Scientist: The target is the flagellar protein FliL from Oceanospirillales: MLKRLLLMVFLGALIQPAWAADEPVEGAEDDYVNYIELKPFVSNFVSPGKLRFLKCEITIQVTSSAAHHAVNYHKPEVRHEILMLLSSKEEEQLKTVDAQHLLAQEALGKVQQVLLAEEGEAFVADLFFTSFVLQ

The starting nanobody, numbered sequentially along its chain, is: QVQLVESGGGLVQPGGSLRLSCAASGSLSGIRSMGWYRQAPGEQRESVASMFFNGYTNYADSVKGRFTISRDNAKNTVALQMNSLKPEDTAVYYCHATQLLNFKLTSYWGQGTQVTVSS

A model of the two together, with the target as the first chain:
């Protein structure tokens, strides 16, 4: 009786290989994984006498693996909102360093609003341009 | 270049409090964040708390509710109020800042200040 009980307890302990399946170490990710580079944006705008193009590159900074996952999961909507914002701008709102800084702050707000609506949390700490070219 | 100077480290008993301060100097245009990392002997450096230019803050789970990051409105000084200190909080604490200039983000580190929590 007792030997059979001990064997059943031992077999029950073997049923816990789930902890051997290794939870991803998401909370142990370093600062390198806290940056998400978005694919380049191309938008056009009209200036007197010609059609011109903006090409820019954007990096999003997050501070947790949950935030990293949320941004990637909602990336199509995040990208859509940024593109709509860029497309709403005139040349004067694009051409100076101060205007580009303001634009990045606006884009951050749009992304935070998307994540707040979809996830209940803003998640994103910062957003900045890593390239900004007007042609 | 950005220079960071920490102060306020020391020895404290478990349950005690310390306040760390970090003063930034040099060319401070484009600072995106300031915050604190820590490194215990034999361990990797880990983020403790960060404050971004827009007021966004982040805390490690192990310090939430016990540590509070704050800054002067002039954005040149960041402080870490550490309450309810535990032996596992023992580490060298480093001030960290990020700066964005010419589309490049650069990290800067202070010299570190020792925090020891022991009876």
């Amino acid at each position: 009786m007792l030997k059979r009980l001990l064997l059943m307890v031992f077999l029950g302990a073997l049923i816990q290989p789930a902890w051997a399946a290794d939870e991803p170490v998401e909370g142990a990710e370093d600062d390198y994984v806290n940056y998400i580079e978005l694919k380049p944006f191309v938008s056009n705008f009209v200036s007197p006498g010609k059609l011109r193009f903006l090409k820019c590159e954007i990096t999003i900074q997050v501070t947790s693996s949950a935030a990293h996952h949320a941004v990637n999961y909602h990336k199509p909507e995040v990208r859509h909102e940024i593109l709509m914002l860029l497309s709403s701008k005139e040349e004067e709102q694009l051409k100076t360093v101060d205007a580009q800084h303001l634009l990045a702050q606006e884009a951050l707000g749009k992304v935070q609003q998307v994540l707040l609506a979809e996830e209940g949390e803003a998640f994103v700490a910062d957003l900045f341009f890593t390239s900004f070219v007007l042609q | 270049q950005v220079q960071l100077v920490e102060s306020g480290g020391g020895l404290v008993q478990p349950g005690g409090s310390l306040r760390l301060s970090c003063a930034a100097s040099g060319s401070l245009s484009g600072i995106r964040s300031m915050g604190w990392y820590r490194q215990a002997p034999g361990e990797q450096r880990e983020s403790v708390a960060s404050m971004f230019f827009n007021g966004y803050t982040n805390y490690a789970d192990s310090v939430k509710g016990r540590f509070t990051i704050s800054r002067d409105n002039a954005k040149n000084t960041v402080a870490l109020q550490m309450n309810s200190l535990k032996p596992e909080d023992t580490a060298v604490y480093y001030c960290h800042a990020t700066q964005l200039l010419n589309f490049k983000l650069t990290s800067y580190w202070g010299q570190g200040t020792q925090v020891t929590v022991s009876s």

Colleague: Every structure and binding outcome here is computed, not measured.

Scientist: The first candidate has Y to F at position 56 in CDR2, plus L to I at 105 and S to D at 107 in CDR3. Y56 hydrogen-bonds to the backbone of FliL's F123 and touches V124 and A125, L105 touches its Y35 and F128, and S107 has no steady partner. Is predicted binding affected?

Colleague: It seems so: it improves, making this the incumbent. The pose shifts and F56 has no steady contact, but I105 adds FliL's T59 and T130, while D107 hydrogen-bonds to its Y35. Those gains may outweigh the loss, though no substitution is isolated.

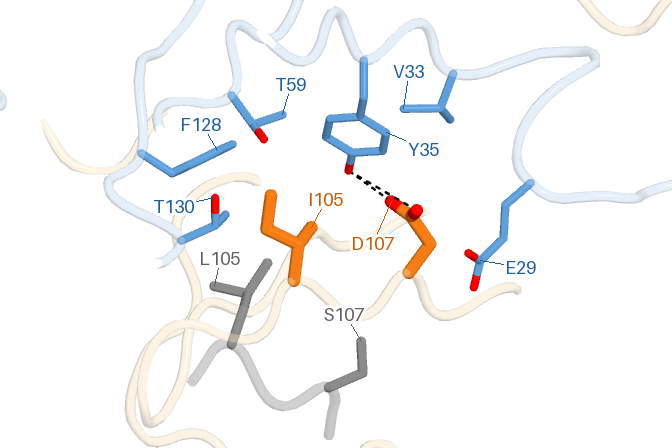
L to I at 105 and S to D at 107 near FliL's Y35, T59, F128 and T130, with old side chains gray, new ones orange and target residues blue. These views use one predicted model apiece and draw its polar contacts as dashes; some don't hold up in repeat predictions, and the text doesn't count them.

Scientist: S50 in CDR2 only grazes FliL's T63. Is S to R at position 50 a predicted improvement?

Colleague: No, a large regression. The arginine also just grazes T63, and the pose shifts. The contacts don't explain it, though its bulk may be hard to accommodate.

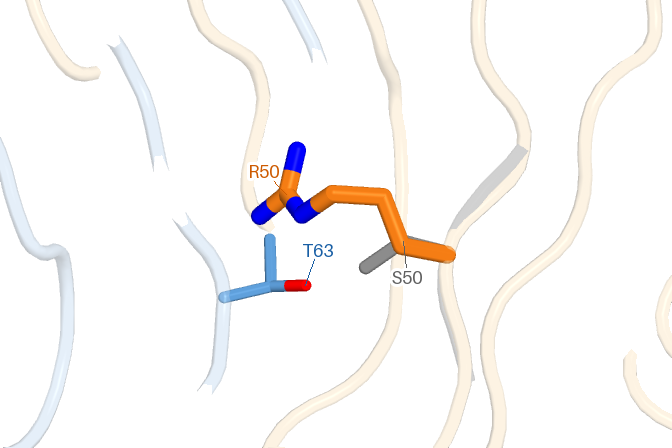
S to R at 50 near FliL's T63, with the old binder overlaid on the new pose.

Scientist: How would you describe the impact of S to R at position 33, F to Y at 52 and F to W at 103? S33 in CDR1 brushes FliL's Q61, F52 lies against its A125, and F103 covers its F129 through F132.

Colleague: Strongly negative, the predictions suggest. No reliable pose emerges. All three side chains grow, so crowding is plausible, but the blame can't be assigned.

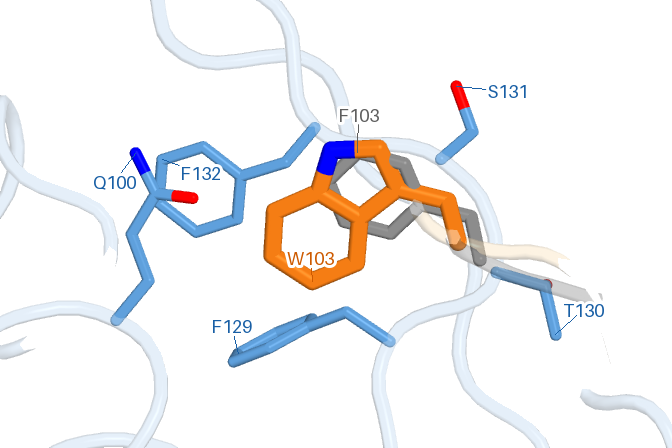
F to W at 103, with FliL's F129, T130, S131 and F132.

Scientist: L100 in CDR3 rests on FliL's F128. How does L to D at position 100 compare with the incumbent?

Colleague: Its predicted affinity falls short. D100 still touches F128, as the binder's T98 now does, but a charged carboxylate probably suits that aromatic ring less than leucine does.

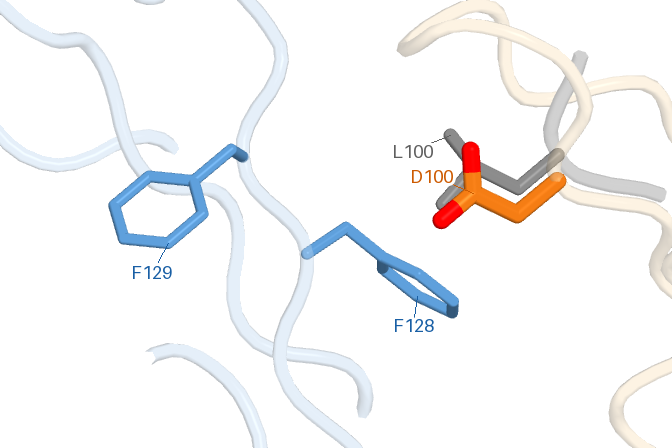
L to D at 100, with FliL's F128 and F129.

Scientist: R32 in CDR1 forms a salt bridge with FliL's D126 and leans on its F128. Would R to N at position 32 bind weaker or stronger?

Colleague: Much weaker, by prediction. N32 keeps the F128 contact, but the salt bridge disappears and the pose shifts. A short, neutral side chain apparently cannot replace arginine's reach and charge.

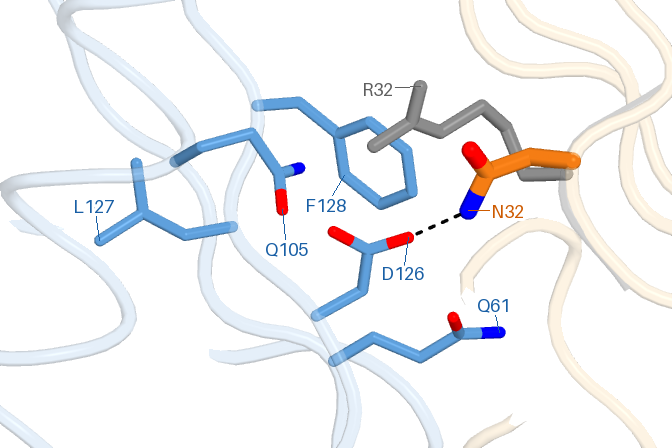
R to N at 32, with FliL's D126 and F128.

Scientist: I105 nestles among FliL's Y35, T59, F128 and T130. Does I to Y at position 105 reduce the predicted hold?

Colleague: Yes, sharply, and the binder can't be placed with confidence. That spot may need isoleucine's particular shape, which a large, flat ring lacks.

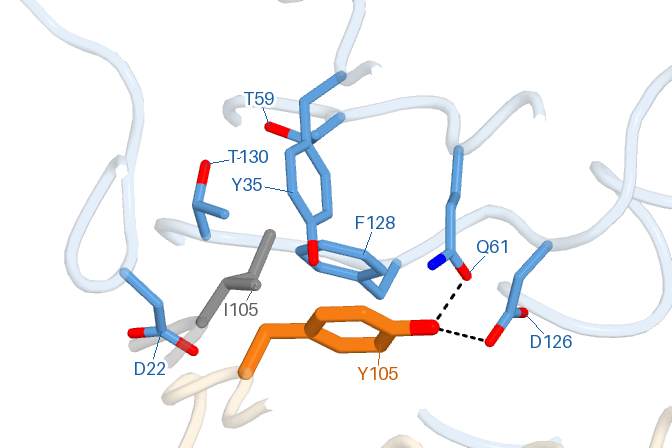
I to Y at 105, with FliL's Y35, T59, F128 and T130.

Scientist: F53 in CDR2 touches FliL's Q105. Tell me whether F to L at position 53 affects binding.

Colleague: It seems to: predicted binding improves, giving a new incumbent. L53 has no steady partner, but the pose shifts. The binder's F52 gains FliL's Q61, F56 gains its A125, and N54 hydrogen-bonds to the A125 backbone. Perhaps the smaller side chain lets the loop settle closer.

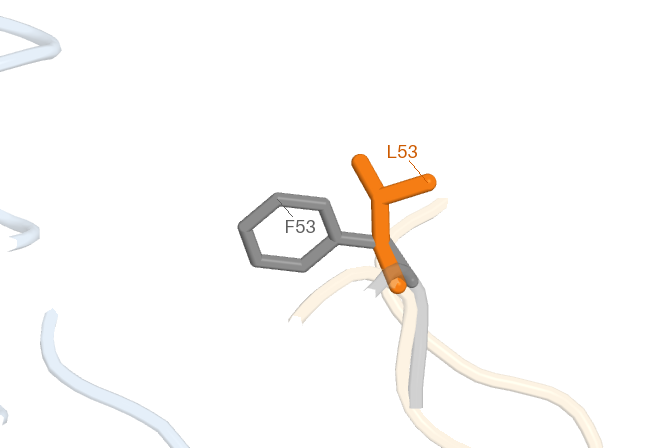
F to L at 53, with the old binder overlaid on the new pose and no target residue near enough to draw.

Scientist: Take S to N at position 33, N to E at 58 and I to L at 105. S33 brushes FliL's Q61, N58 in CDR2 hydrogen-bonds to its T63, and I105 meets the same four partners. An improvement?

Colleague: No, a large predicted regression. N33 hydrogen-bonds to Q61 and E58 keeps the T63 bond, but E58 sits near FliL's similarly charged E121, and L105 loses T59 and T130. The pose shifts, undoing the recent CDR2 gains. Repulsion and poorer packing could both contribute.

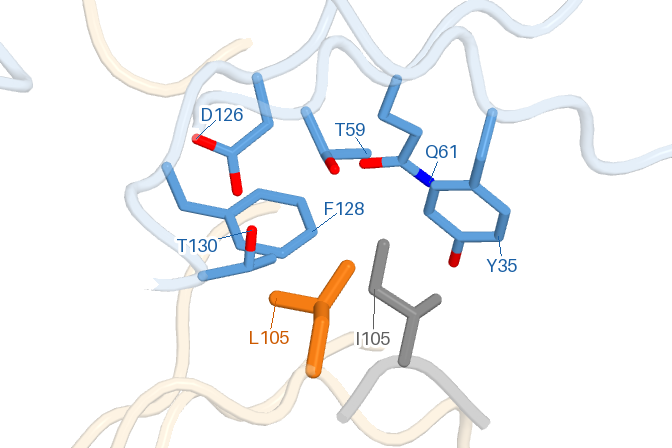
I to L at 105, with FliL's Y35, T59, F128 and T130.

Scientist: What is the impact of F to L at position 52, I to V at 105 and Y to H at 108? F52 spans FliL's Q61, T63, A125 and D126, I105 sits between its Y35, T59, F128 and T130, and Y108 in CDR3 has no steady contact.

Colleague: Very negative in the predictions, with no trustworthy pose. Shrinking two well-packed side chains may leave gaps, but the three effects can't be separated.

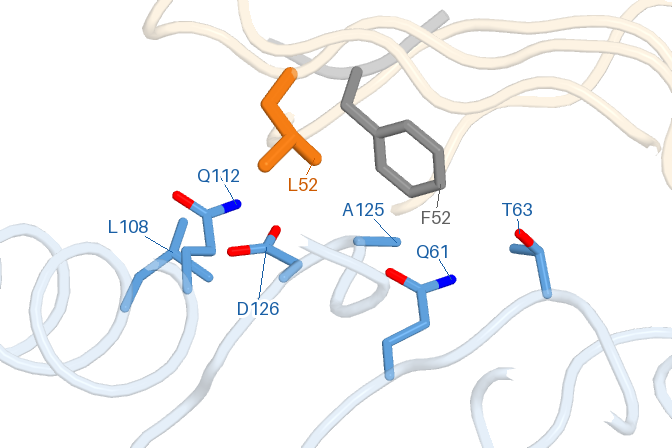
F to L at 52, with FliL's Q61, T63, A125 and D126.

Scientist: N54 touches FliL's L108 and hydrogen-bonds to its A125 backbone. How does N to T at position 54 compare?

Colleague: It is predicted to outperform the incumbent, and replaces it. T54 keeps both contacts and adds FliL's D126. The binder's F56, N58 and D107 also gain packing against FliL's F123, T63 and V33, respectively. Threonine's methyl group may tighten the fit while its hydroxyl remains available for bonding.

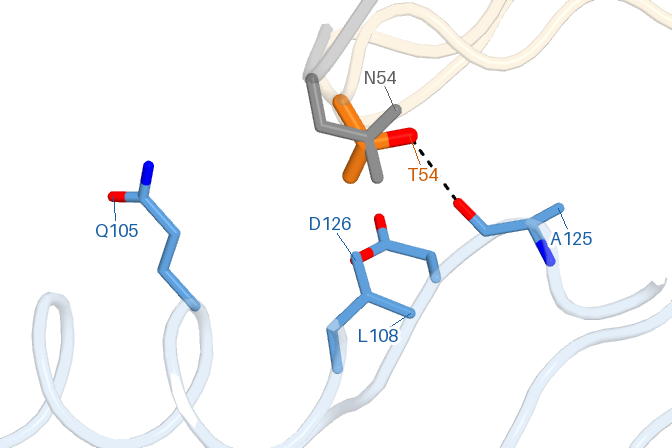
N to T at 54, with FliL's L108, A125 and D126.

Scientist: T98 in CDR3 hydrogen-bonds to FliL's Y35 and Q61. Would T to L at position 98 be weaker or stronger?

Colleague: Much weaker is the expectation. L98 presses against FliL's Y35 and F128 but supplies neither hydrogen bond, and the binder's D107 loses V33. Hydrophobic contact seems a poor trade for that hydroxyl.

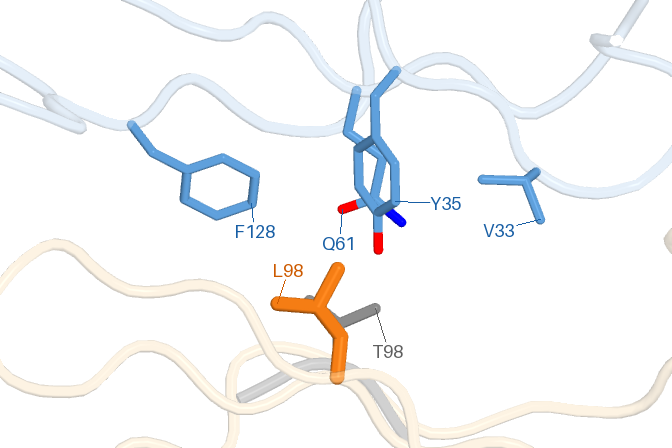
T to L at 98, with FliL's Y35, Q61 and F128.

Scientist: Do T to N at position 54, I to L at 105 and D to G at 107 reduce the hold? T54 meets FliL's L108, A125 and D126, I105 has its usual partners, and D107 touches FliL's V33 and hydrogen-bonds to its Y35.

Colleague: Yes, the modelled hold is greatly reduced. N54 loses D126, L105 again loses T59 and T130, and G107 has no steady contact. The pose shifts, and the binder's framework Y37 leaves FliL's Y32 and V33. The losses probably add up.

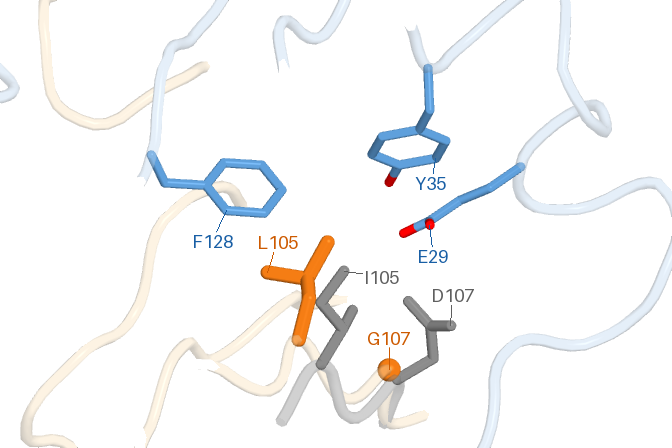
I to L at 105 and D to G at 107 near FliL's Y35 and F128, with the old binder overlaid on the new pose.

Scientist: Do F to L at position 56, F to Y at 103 and I to M at 105 affect binding? F56 covers FliL's F123 through A125, F103 its F129, T130 and F132, and I105 its Y35, T59, F128 and T130.

Colleague: They seem to: predicted binding weakens greatly, with no dependable pose. Three packing residues change shape together, so any of them could be responsible.

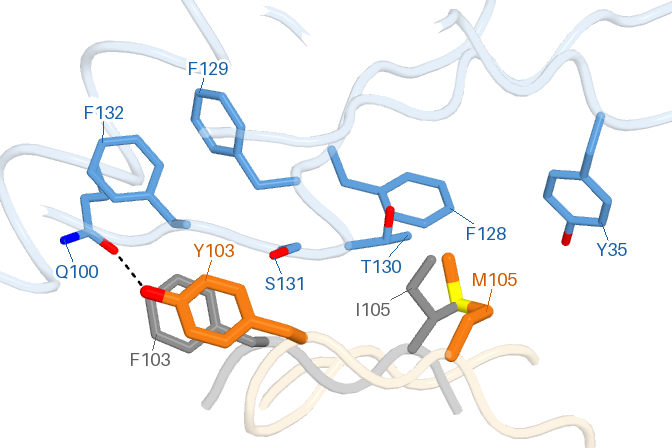
F to Y at 103 and I to M at 105, with FliL's Y35, F128, F129, T130 and F132.

Scientist: Is I to T at position 105 alone an improvement, starting from those same four contacts?

Colleague: No, a large predicted regression, again without a convincing pose. Threonine branches like isoleucine but is smaller and polar. Together with the tyrosine result, this suggests the site needs both a close fit and hydrophobic character.

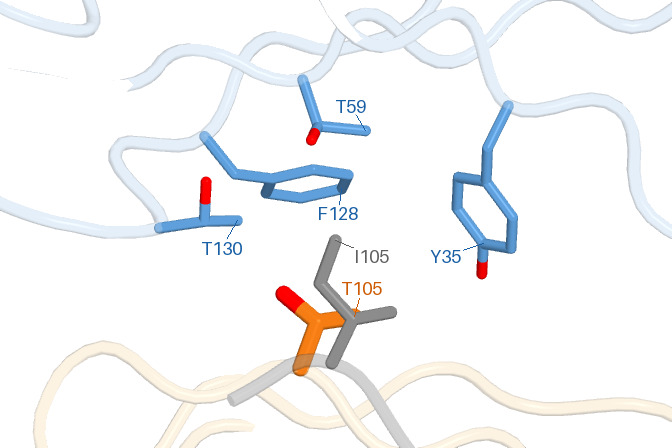
I to T at 105 near FliL's Y35, T59, F128 and T130, with the variant overlaid on the earlier pose.

Scientist: S33 barely reaches FliL's Q61. What is the impact of S to Y at position 33?

Colleague: Strongly negative, as computed. Y33 only skims Q61 and T63, while the binder's T54 loses FliL's L108 and D126, and F56 loses its F123. The larger side chain may displace CDR2.

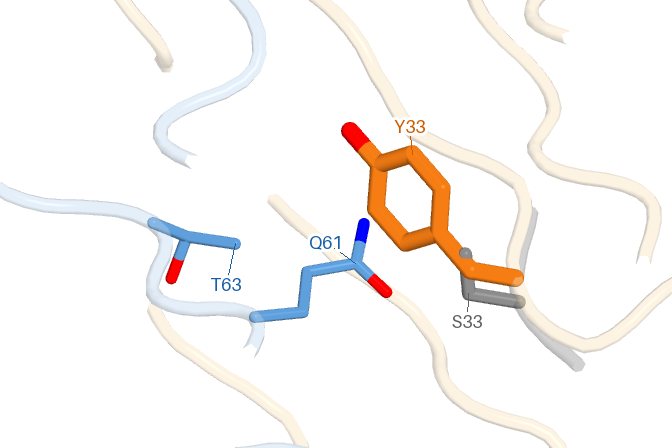
S to Y at 33, with FliL's Q61 and T63.

Scientist: Which design is best overall?

Colleague: The incumbent, with F to L at 53, N to T at 54, Y to F at 56, L to I at 105 and S to D at 107. It has a confidently modelled interface and is predicted to bind far better than the start: QVQLVESGGGLVQPGGSLRLSCAASGSLSGIRSMGWYRQAPGEQRESVASMFLTGFTNYADSVKGRFTISRDNAKNTVALQMNSLKPEDTAVYYCHATQLLNFKITDYWGQGTQVTVSS

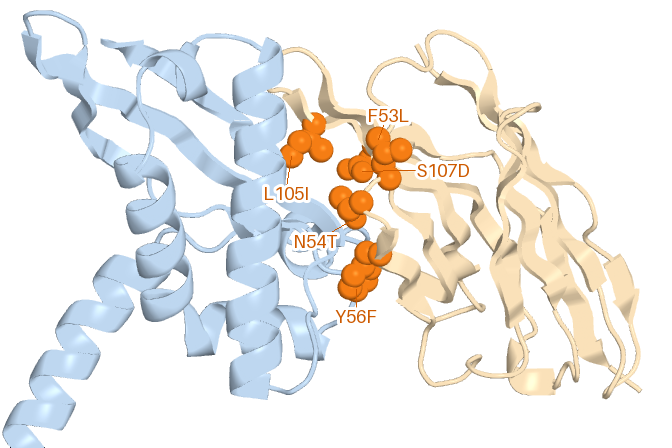
The final complex, with FliL pale blue, the binder pale orange and side chains differing from the start as orange spheres.

Scientist: So what does this target want from a binder?

Colleague: The predictions favor hydrophobic CDR3 side chains on FliL's strands: L100 on F128, F103 on F129, T130 and F132, and especially I105 among Y35, T59, F128 and T130. They also favor matched polar groups: R32 for FliL's D126, T98 for its Y35 and Q61, and T54 for its A125 backbone.

The binder's D107 and N58 add hydrogen bonds to FliL's Y35 and T63, and its aromatic F52 and F56 pack around A125, though none of these is changed alone. Its framework Y37, R45 and W109 meet FliL's Y32.

In the binder, the predictions prefer leucine to phenylalanine at 53, and argue against bulk at 33 or 50, negative charge at 100, losing the charge at 32 or the hydroxyl at 98, and replacing isoleucine at 105.